Nanobody design against Colletotrichum profilin

The target was profilin from Colletotrichum: MSWQAYVDTSLVGTGHVDKAAIISIAGDSAWASTAGFTLSATEMKVIADIVKGDKTVTDKAFADGLFIGGERYVMARAEEGAIYARKGKEGIAVAKSTQAVLLGHHSEVQQAGNATQAVQKLADYLVSVGY

The starting nanobody, numbered sequentially along its chain: QVQLVESGGGLVQAGGSLRLSCAASERLRRFIAHGWFRQAPGKEREFVAAIDWYLGSGDYADSVKGRFTISRDNNKNTISLQMNSLKPEDTAVYYCAASRGFSDSNRESDFDHWGQGTQVTVSS

Modelled complex:
């Protein structure tokens, strides 16, 4: 079993997410991602800090935006280790587990609620198995 | 320690079918992967099939592809192996196994927990 299989099957394969990534909870390494969906070191650290509840980083993201692959998303929600941010009709759903942070991008023909649910469901499973 | 217990083994004629089950003392969904291995007399234990609990996808040894199906049942807390079109070469002790870690291989060393085994004998 590999982390790439979880990205490809459990996130993208749901049909509710078109690009996905799994990064370390520390925000210092990418474990797997959809080809072309690459986060910079700075982007990963910001996301990790927000899901861990860093108020300063979260406030800055609400003020300035969340950047993913160099693209700016408007923060809509950040709570309880989860993020949702939007770019027009597209969006990014984020959830954390014990050891990882999961990201799912949805296109304009996919639904924000379905994307958020798919990402959170995998995060909850990873918690249940110690990841 | 999780205890894994196989059932469903027995004697069957070639061409027949058997269904093996693996029950556990813990929730099987708490393990990332589950597998079936087998050991014939005088041979090393060999991989038969594996399933990722969350993905539900199965992987199979070439010798059993198309004849065997691994499945999971969360309600019963079991992993099963449906064995169809059985051949005398399938005669072995079959072991259920589980892993808490990630691995991209199906080697014996990738599995942390093992059952006692159940005998399957296929007569010609």
């Amino acid at each position: 079993m590999s982390w790439q299989a979880y990205v490809d099957t459990s996130l993208v394969g749901t049909g509710h997410v078109d690009k996905a990534a799994i990064i370390s909870i520390a925000g210092d390494s990418a474990w797997a991602s959809t080809a072309g969906f690459t986060l910079s070191a700075t982007e990963m650290k910001v996301i990790a800090d927000i899901v861990k509840g860093d108020k300063t980083v979260t406030d800055k993201a609400f003020a300035d935006g969340l950047f993913i692959g160099g693209e700016r998303y408007v923060m809509a929600r950040a709570e309880e280790g989860a993020i949702y941010a939007r770019k027009g009709k597209e969006g990014i759903a984020v959830a954390k587990s014990t050891q990882a942070v999961l990201l799912g991008h949805h296109s304009e023909v996919q639904q924000a609620g379905n994307a958020t649910q798919a990402v959170q469901k995998l995060a909850d499973y990873l918690v249940s198995v110690g990841y | 320690q999780v205890q894994l217990v196989e059932s469903g083994g027995g004697l069957v004629q070639a061409g027949g079918s058997l269904r093996l089950s693996c029950a556990a003392s813990e929730r099987l969904r708490r393990f990332i992967a589950h597998g079936w291995f087998r050991q014939a007399p005088g041979k090393e234990r060999e991989f038969v099939a594996a399933i990722d609990w969350y993905l539900g996808s199965g992987d199979y040894a070439d010798s059993v592809k198309g004849r065997f199906t691994i499945s999971r049942d969360n309600n019963k807390n079991t992993i099963s192996l449906q064995m169809n079109s059985l051949k005398p070469e399938d005669t072995a002790v079959y072991y259920c196994a589980a892993s808490r870690g990630f691995s991209d291989s199906n080697r014996e060393s990738d599995f942390d927990h093992w059952g006692q085994g159940t005998q399957v004998t296929v007569s010609s």

Every structure and binding effect described here was predicted by computation, and none was measured.

Design 1. We began with two nanobody replacements, aspartate 52 to threonine in CDR2 and phenylalanine 102 to tryptophan in CDR3. Their predicted effect on binding was unfavorable. Asp52 had touched profilin's Met1 and hydrogen-bonded to Tyr6, while Phe102 had nestled among Met1, Ser2, Trp3, Tyr6 and Tyr131. The variant could not be placed reliably. A lost hydrogen bond or an oversized ring might have been responsible, so the starting sequence remained the parent.

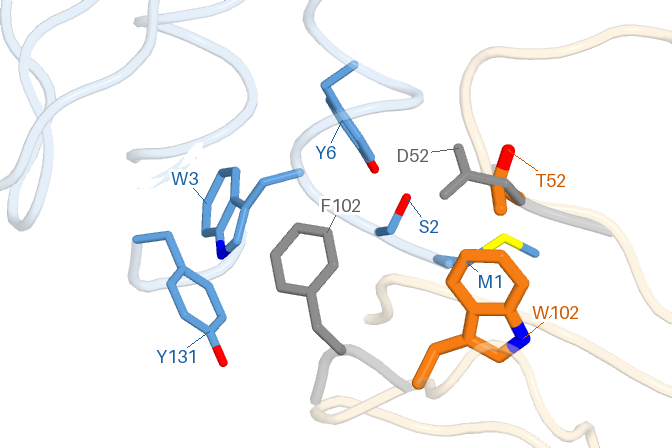
Threonine 52 and tryptophan 102 overlaid on the parent's pose near profilin's Met1, Trp3, Tyr6 and Tyr131, with old side chains gray, new ones orange and target residues blue. Here and below, any dashes link polar atoms that lie close in one sampled model; the text counts only contacts that most of the models share.

Design 2. Next came tryptophan 53 to histidine in CDR2, with serine 103 to valine in CDR3. The computed verdict was detrimental. Trp53 had only grazed the target's Tyr125, and Ser103 had made a backbone-to-backbone hydrogen bond with Met1. No convincing complex emerged. Branched valine may have disturbed that backbone pairing, but the two effects could not be separated.

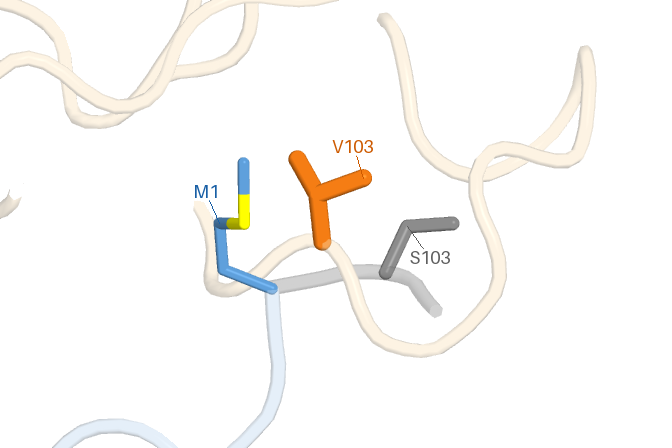
Serine 103 to valine, beside profilin's Met1.

Design 3. Arginine 30 to lysine in CDR1, together with glycine 101 to arginine in CDR3, appeared to leave predicted affinity higher. Before and after, position 30 merely brushed profilin's Ser128 and Val129, and position 101 brushed Tyr131. The nanobody's Phe31 even lost its backbone hydrogen bond to Tyr125. The contacts therefore did not explain the gain, and both replacements entered the new parent without individual credit.

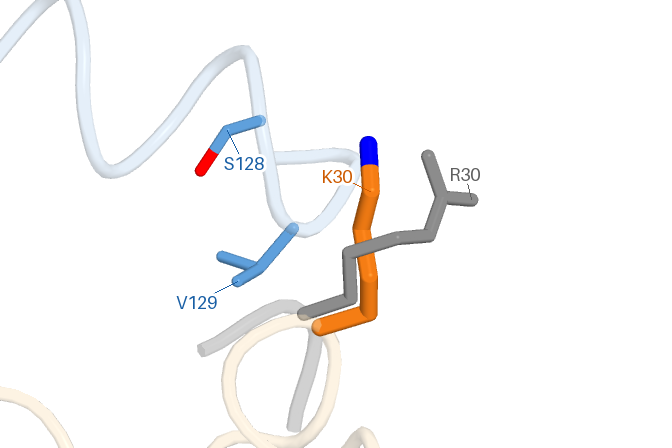
Arginine 30 to lysine, near profilin's Ser128 and Val129.

Design 4. With isoleucine 32 to leucine in CDR1 and tyrosine 54 to asparagine in CDR2, engagement was predicted to be severely impaired. Ile32 had rested against the target's Val129 and Tyr131, while Tyr54 had reached Tyr6, Ser10, Leu122 and Tyr125. The variant found no dependable binding mode. Two nonpolar contact patches had been altered at once, and we kept the parent.

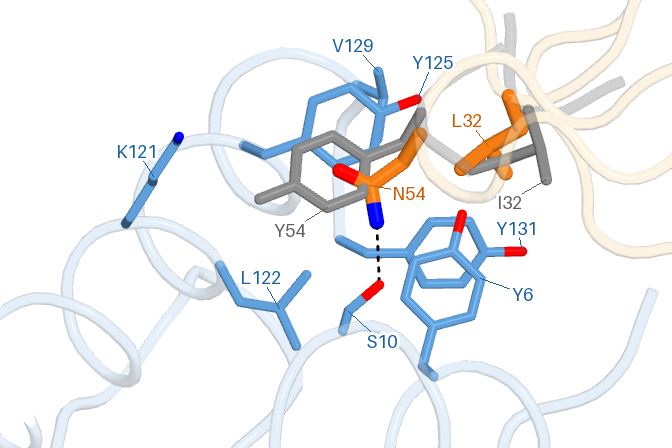
Tyrosine 54 to asparagine and isoleucine 32 to leucine, with profilin's Tyr6, Leu122, Tyr125, Val129 and Tyr131.

Design 5. The phenylalanine 102 to serine variant was expected to bind far less tightly than the parent. The ring had lain against profilin's Ser2, Trp3, Tyr6 and Tyr131, and without it the model could not settle on a complex. A small, polar serine presumably left this aromatic pocket unfilled.

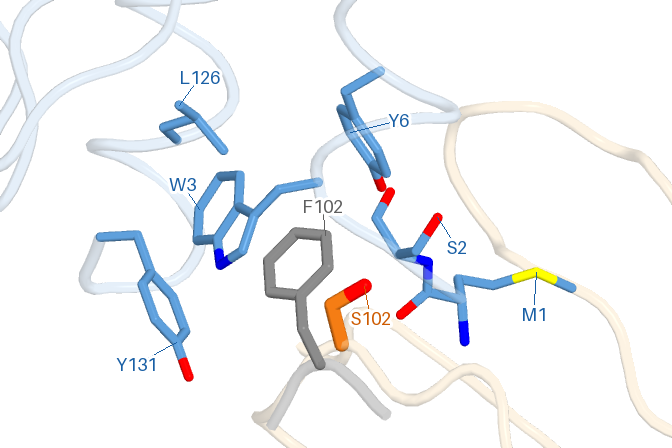
Phenylalanine 102 to serine, overlaid on the parent's pose among profilin's Trp3, Tyr6, Leu126 and Tyr131.

Design 6. For phenylalanine 102 to isoleucine, the predicted effect on binding was favorable. Isoleucine kept the contacts with the target's Ser2, Trp3, Tyr6 and Tyr131, and its backbone gained a hydrogen bond to Tyr131. The pocket apparently needed nonpolar bulk but no ring, and the more compact side chain may have let the backbone settle into place. This became the parent.

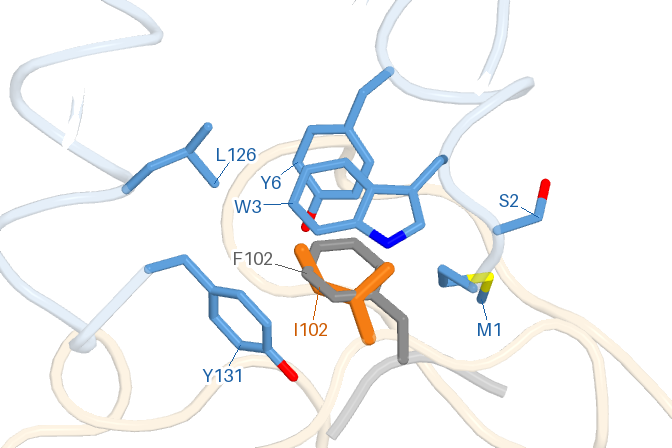
Phenylalanine 102 to isoleucine, among profilin's Trp3, Tyr6, Leu126 and Tyr131.

Design 7. We then came to leucine 55 to aspartate in CDR2, and the computed verdict was beneficial. Leucine had leaned on profilin's Met1, Ala5, Tyr6 and Thr9, whereas aspartate made a hydrogen bond to Thr9. In the nanobody, neighboring Tyr54 gained a hydrogen bond to the backbone of the target's Leu122, while Asp104 stopped packing against Ser2. A carboxylate is a good partner for a threonine hydroxyl, and the new bonds seemed to outweigh the lost packing. Asp55 was carried forward.

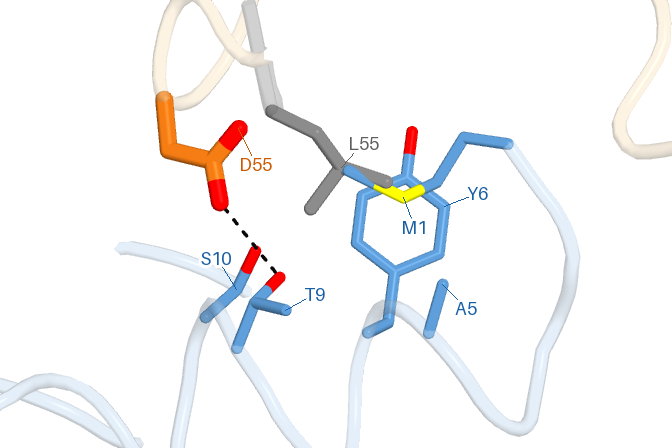
Leucine 55 to aspartate, beside profilin's Ala5, Tyr6, Thr9 and Ser10.

Design 8. Isoleucine 32 to leucine, now on its own, left predicted affinity much lower. The nanobody shifted on the target, and position 32 traded profilin's Val129 and Tyr131 for Arg77. These side chains are isomers, so the original fit probably depended on shape, with isoleucine branching closer to the backbone. The parent stood.

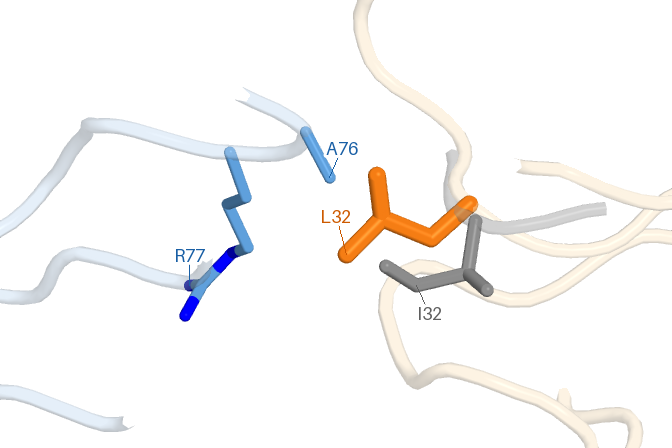
Isoleucine 32 to leucine, with the parent overlaid on the variant's pose near profilin's Ala76 and Arg77.

Design 9. When the binder took on isoleucine 32 to tryptophan, its modelled engagement was badly impaired. No trustworthy arrangement replaced the packing against the target's Val129 and Tyr131. The large indole likely did not fit, which again suggested that hydrophobicity alone was insufficient here.

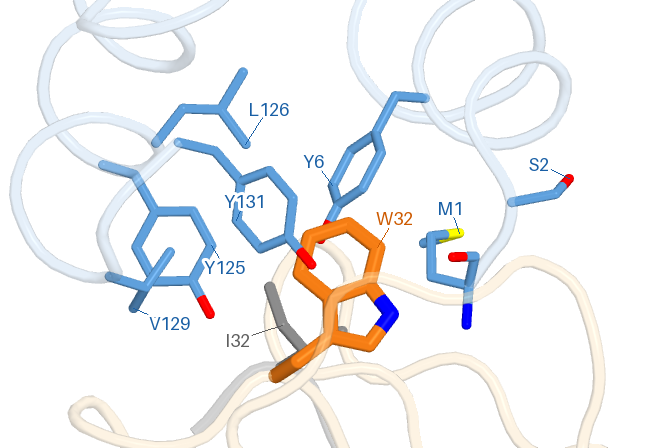
Isoleucine 32 to tryptophan, overlaid on the parent's pose near profilin's Tyr125, Val129 and Tyr131.

Design 10. The arginine 100 to isoleucine variant, altered in CDR3, was predicted to bind much more weakly than the parent. Arg100 had made only glancing contact with profilin's Tyr131, yet the variant's position on the target became uncertain. So slight a contact did not explain the loss; perhaps arginine supported the shape of the loop.

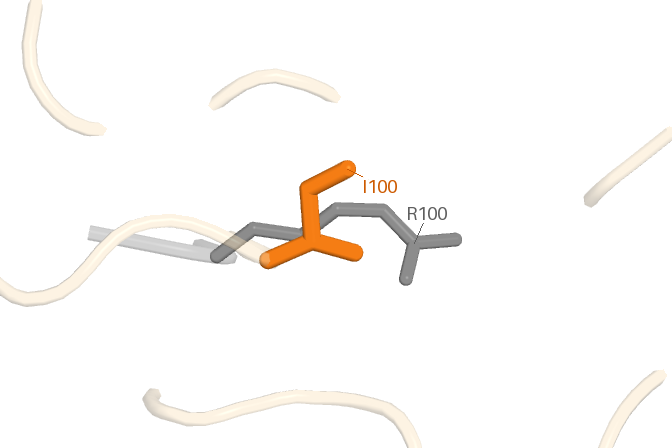
Arginine 100 to isoleucine, overlaid on the parent's pose, with no target residue close enough to draw.

Design 11. The computed effect of isoleucine 102 to phenylalanine was strongly unfavorable. Isoleucine had filled the space beside the target's Ser2, Trp3, Tyr6 and Tyr131 and bonded to Tyr131 through its backbone, while this variant yielded no credible complex. Yet phenylalanine had been accommodated in design 3, which differed only in having leucine at 55. Tolerance for the ring thus seemed to depend on the rest of the interface. Ile102 stayed.

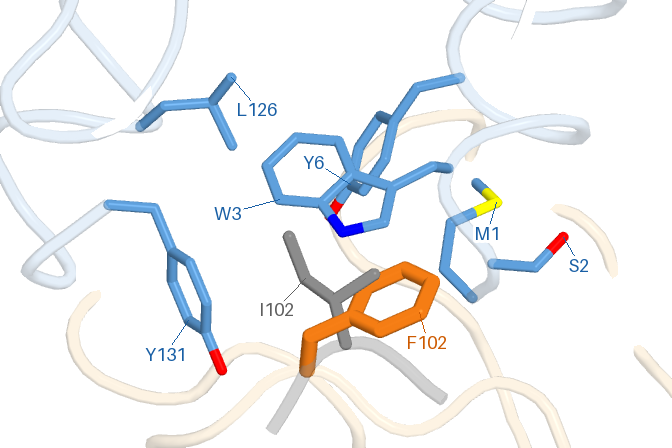
Isoleucine 102 to phenylalanine, overlaid on the parent's pose among profilin's Trp3, Tyr6 and Tyr131.

Design 12. Tyrosine 54 to phenylalanine was paired with aspartate 104 to tyrosine in CDR3, and the predicted verdict was sharply detrimental. Tyr54 had contacted profilin's Tyr6, Ser10, Lys121, Leu122 and Tyr125 and hydrogen-bonded to the Leu122 backbone, while Asp104 had only skimmed Ser2. The variant could not be positioned with confidence. Losing the hydroxyl may have broken that bond, although the added bulk at 104 could also have been responsible.

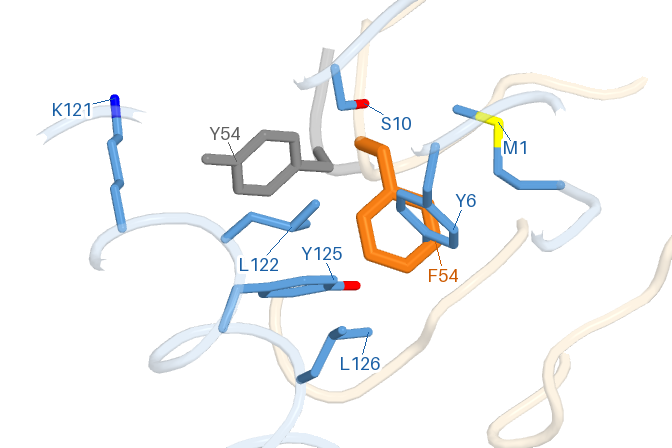
Tyrosine 54 to phenylalanine, overlaid on the parent's pose near profilin's Tyr6, Ser10, Leu122 and Tyr125.

Design 13. Arginine 100 to leucine appeared to leave computed affinity far lower. The nanobody moved, and position 100 went from the fringe of the target's Tyr131 to faint contacts with Gly113 and Gln117. Both aliphatic replacements had now fared poorly, hinting at an indirect role for arginine's length or charge.

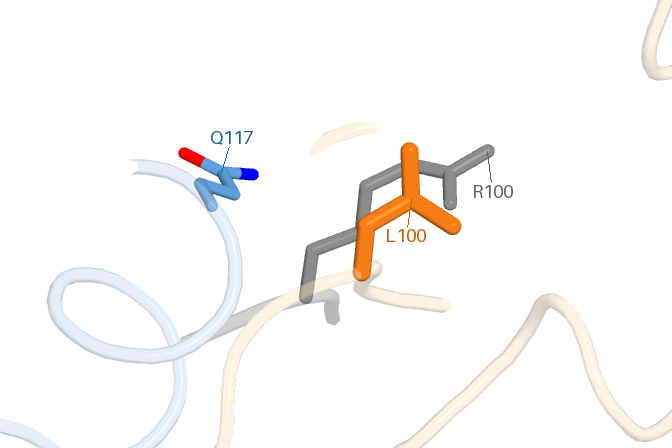
Arginine 100 to leucine, with the parent overlaid on the variant's pose near profilin's Gln117.

Design 14. With phenylalanine 31 to glycine in CDR1, engagement was expected to be greatly impaired. In this parent, Phe31 once again had its backbone hydrogen bond to profilin's Tyr125, but the variant produced no reliable pose. Glycine can make the same bond, so the ring may have served to hold the loop in position.

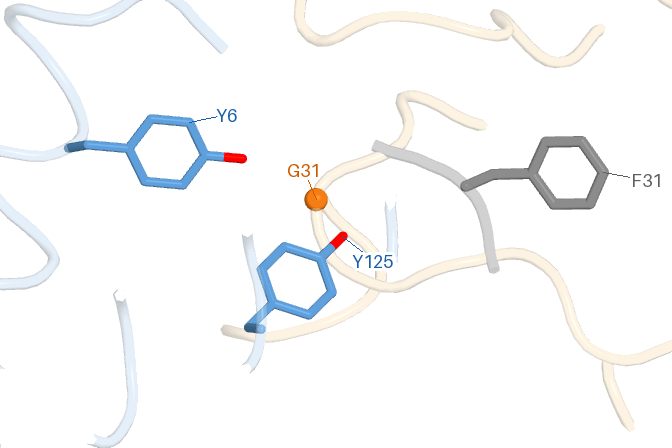
Phenylalanine 31 to glycine, overlaid on the parent's pose near profilin's Tyr6 and Tyr125.

Design 15. The variant with tyrosine 54 to asparagine alone was predicted to bind far less tightly than the parent. Tyrosine had bridged the target's Tyr6 and Ser10 on one side and Lys121, Leu122 and Tyr125 on the other, and no believable complex formed without it. Asparagine can form hydrogen bonds, but it probably lacked the reach and the broad ring surface needed to span this gap.

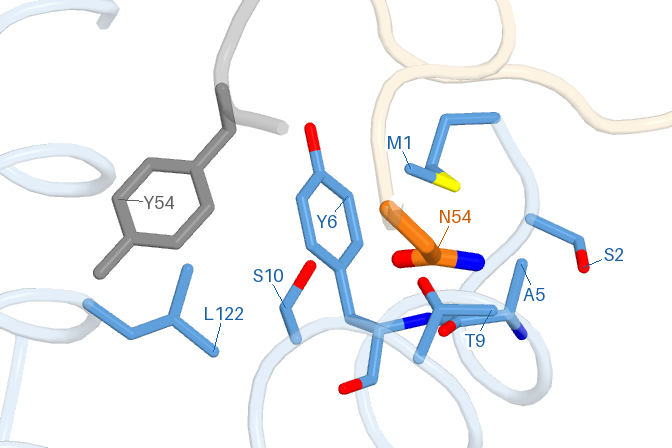
Tyrosine 54 to asparagine, overlaid on the parent's pose near profilin's Tyr6, Thr9, Ser10 and Leu122.

The best overall was design 7, which carried Lys30, Asp55, Arg101 and Ile102. Its predicted binding was far better than that of the starting nanobody, although its interface was modelled with only moderate confidence.

Its sequence was: QVQLVESGGGLVQAGGSLRLSCAASERLRKFIAHGWFRQAPGKEREFVAAIDWYDGSGDYADSVKGRFTISRDNNKNTISLQMNSLKPEDTAVYYCAASRRISDSNRESDFDHWGQGTQVTVSS

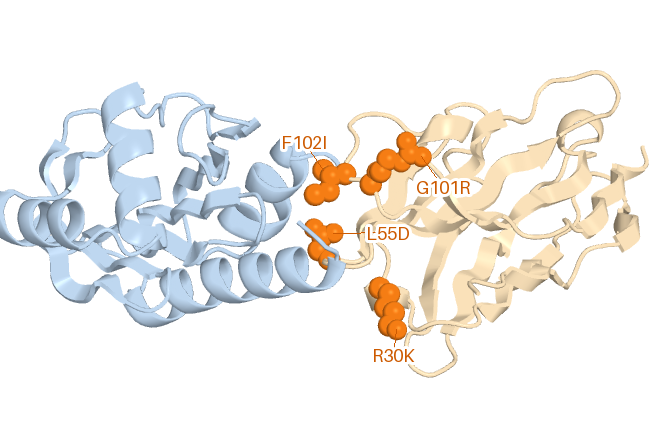
The final complex, with profilin pale blue, the nanobody pale orange and the side chains that differ from the start as orange spheres.

So what did this target want? The predictions favored a binder that covered profilin's N-terminal and C-terminal helices and the chain ends beside them. Three nanobody side chains carried much of the packing: a compact, nonpolar isoleucine at 102 against Trp3, Tyr6 and Tyr131, another isoleucine at 32 against Val129 and Tyr131, and a tyrosine at 54 spanning the helices and bonding to the Leu122 backbone. At 55, an aspartate that could pair with the target's Thr9 was preferred to leucine.

Around that core, the nanobody's Phe31 bonded through its backbone to Tyr125, and Ser103 paired with the backbone of Met1 and Ser2. Its Asp52 and Trp53 packed against Met1 and Tyr125 respectively, though neither was tested alone. The predictions argued against serine or a restored phenylalanine at 102, leucine or tryptophan at 32, and asparagine at 54. They also disfavored glycine at 31 and isoleucine or leucine at 100, a reminder that a side chain with little direct contact could still be worth keeping.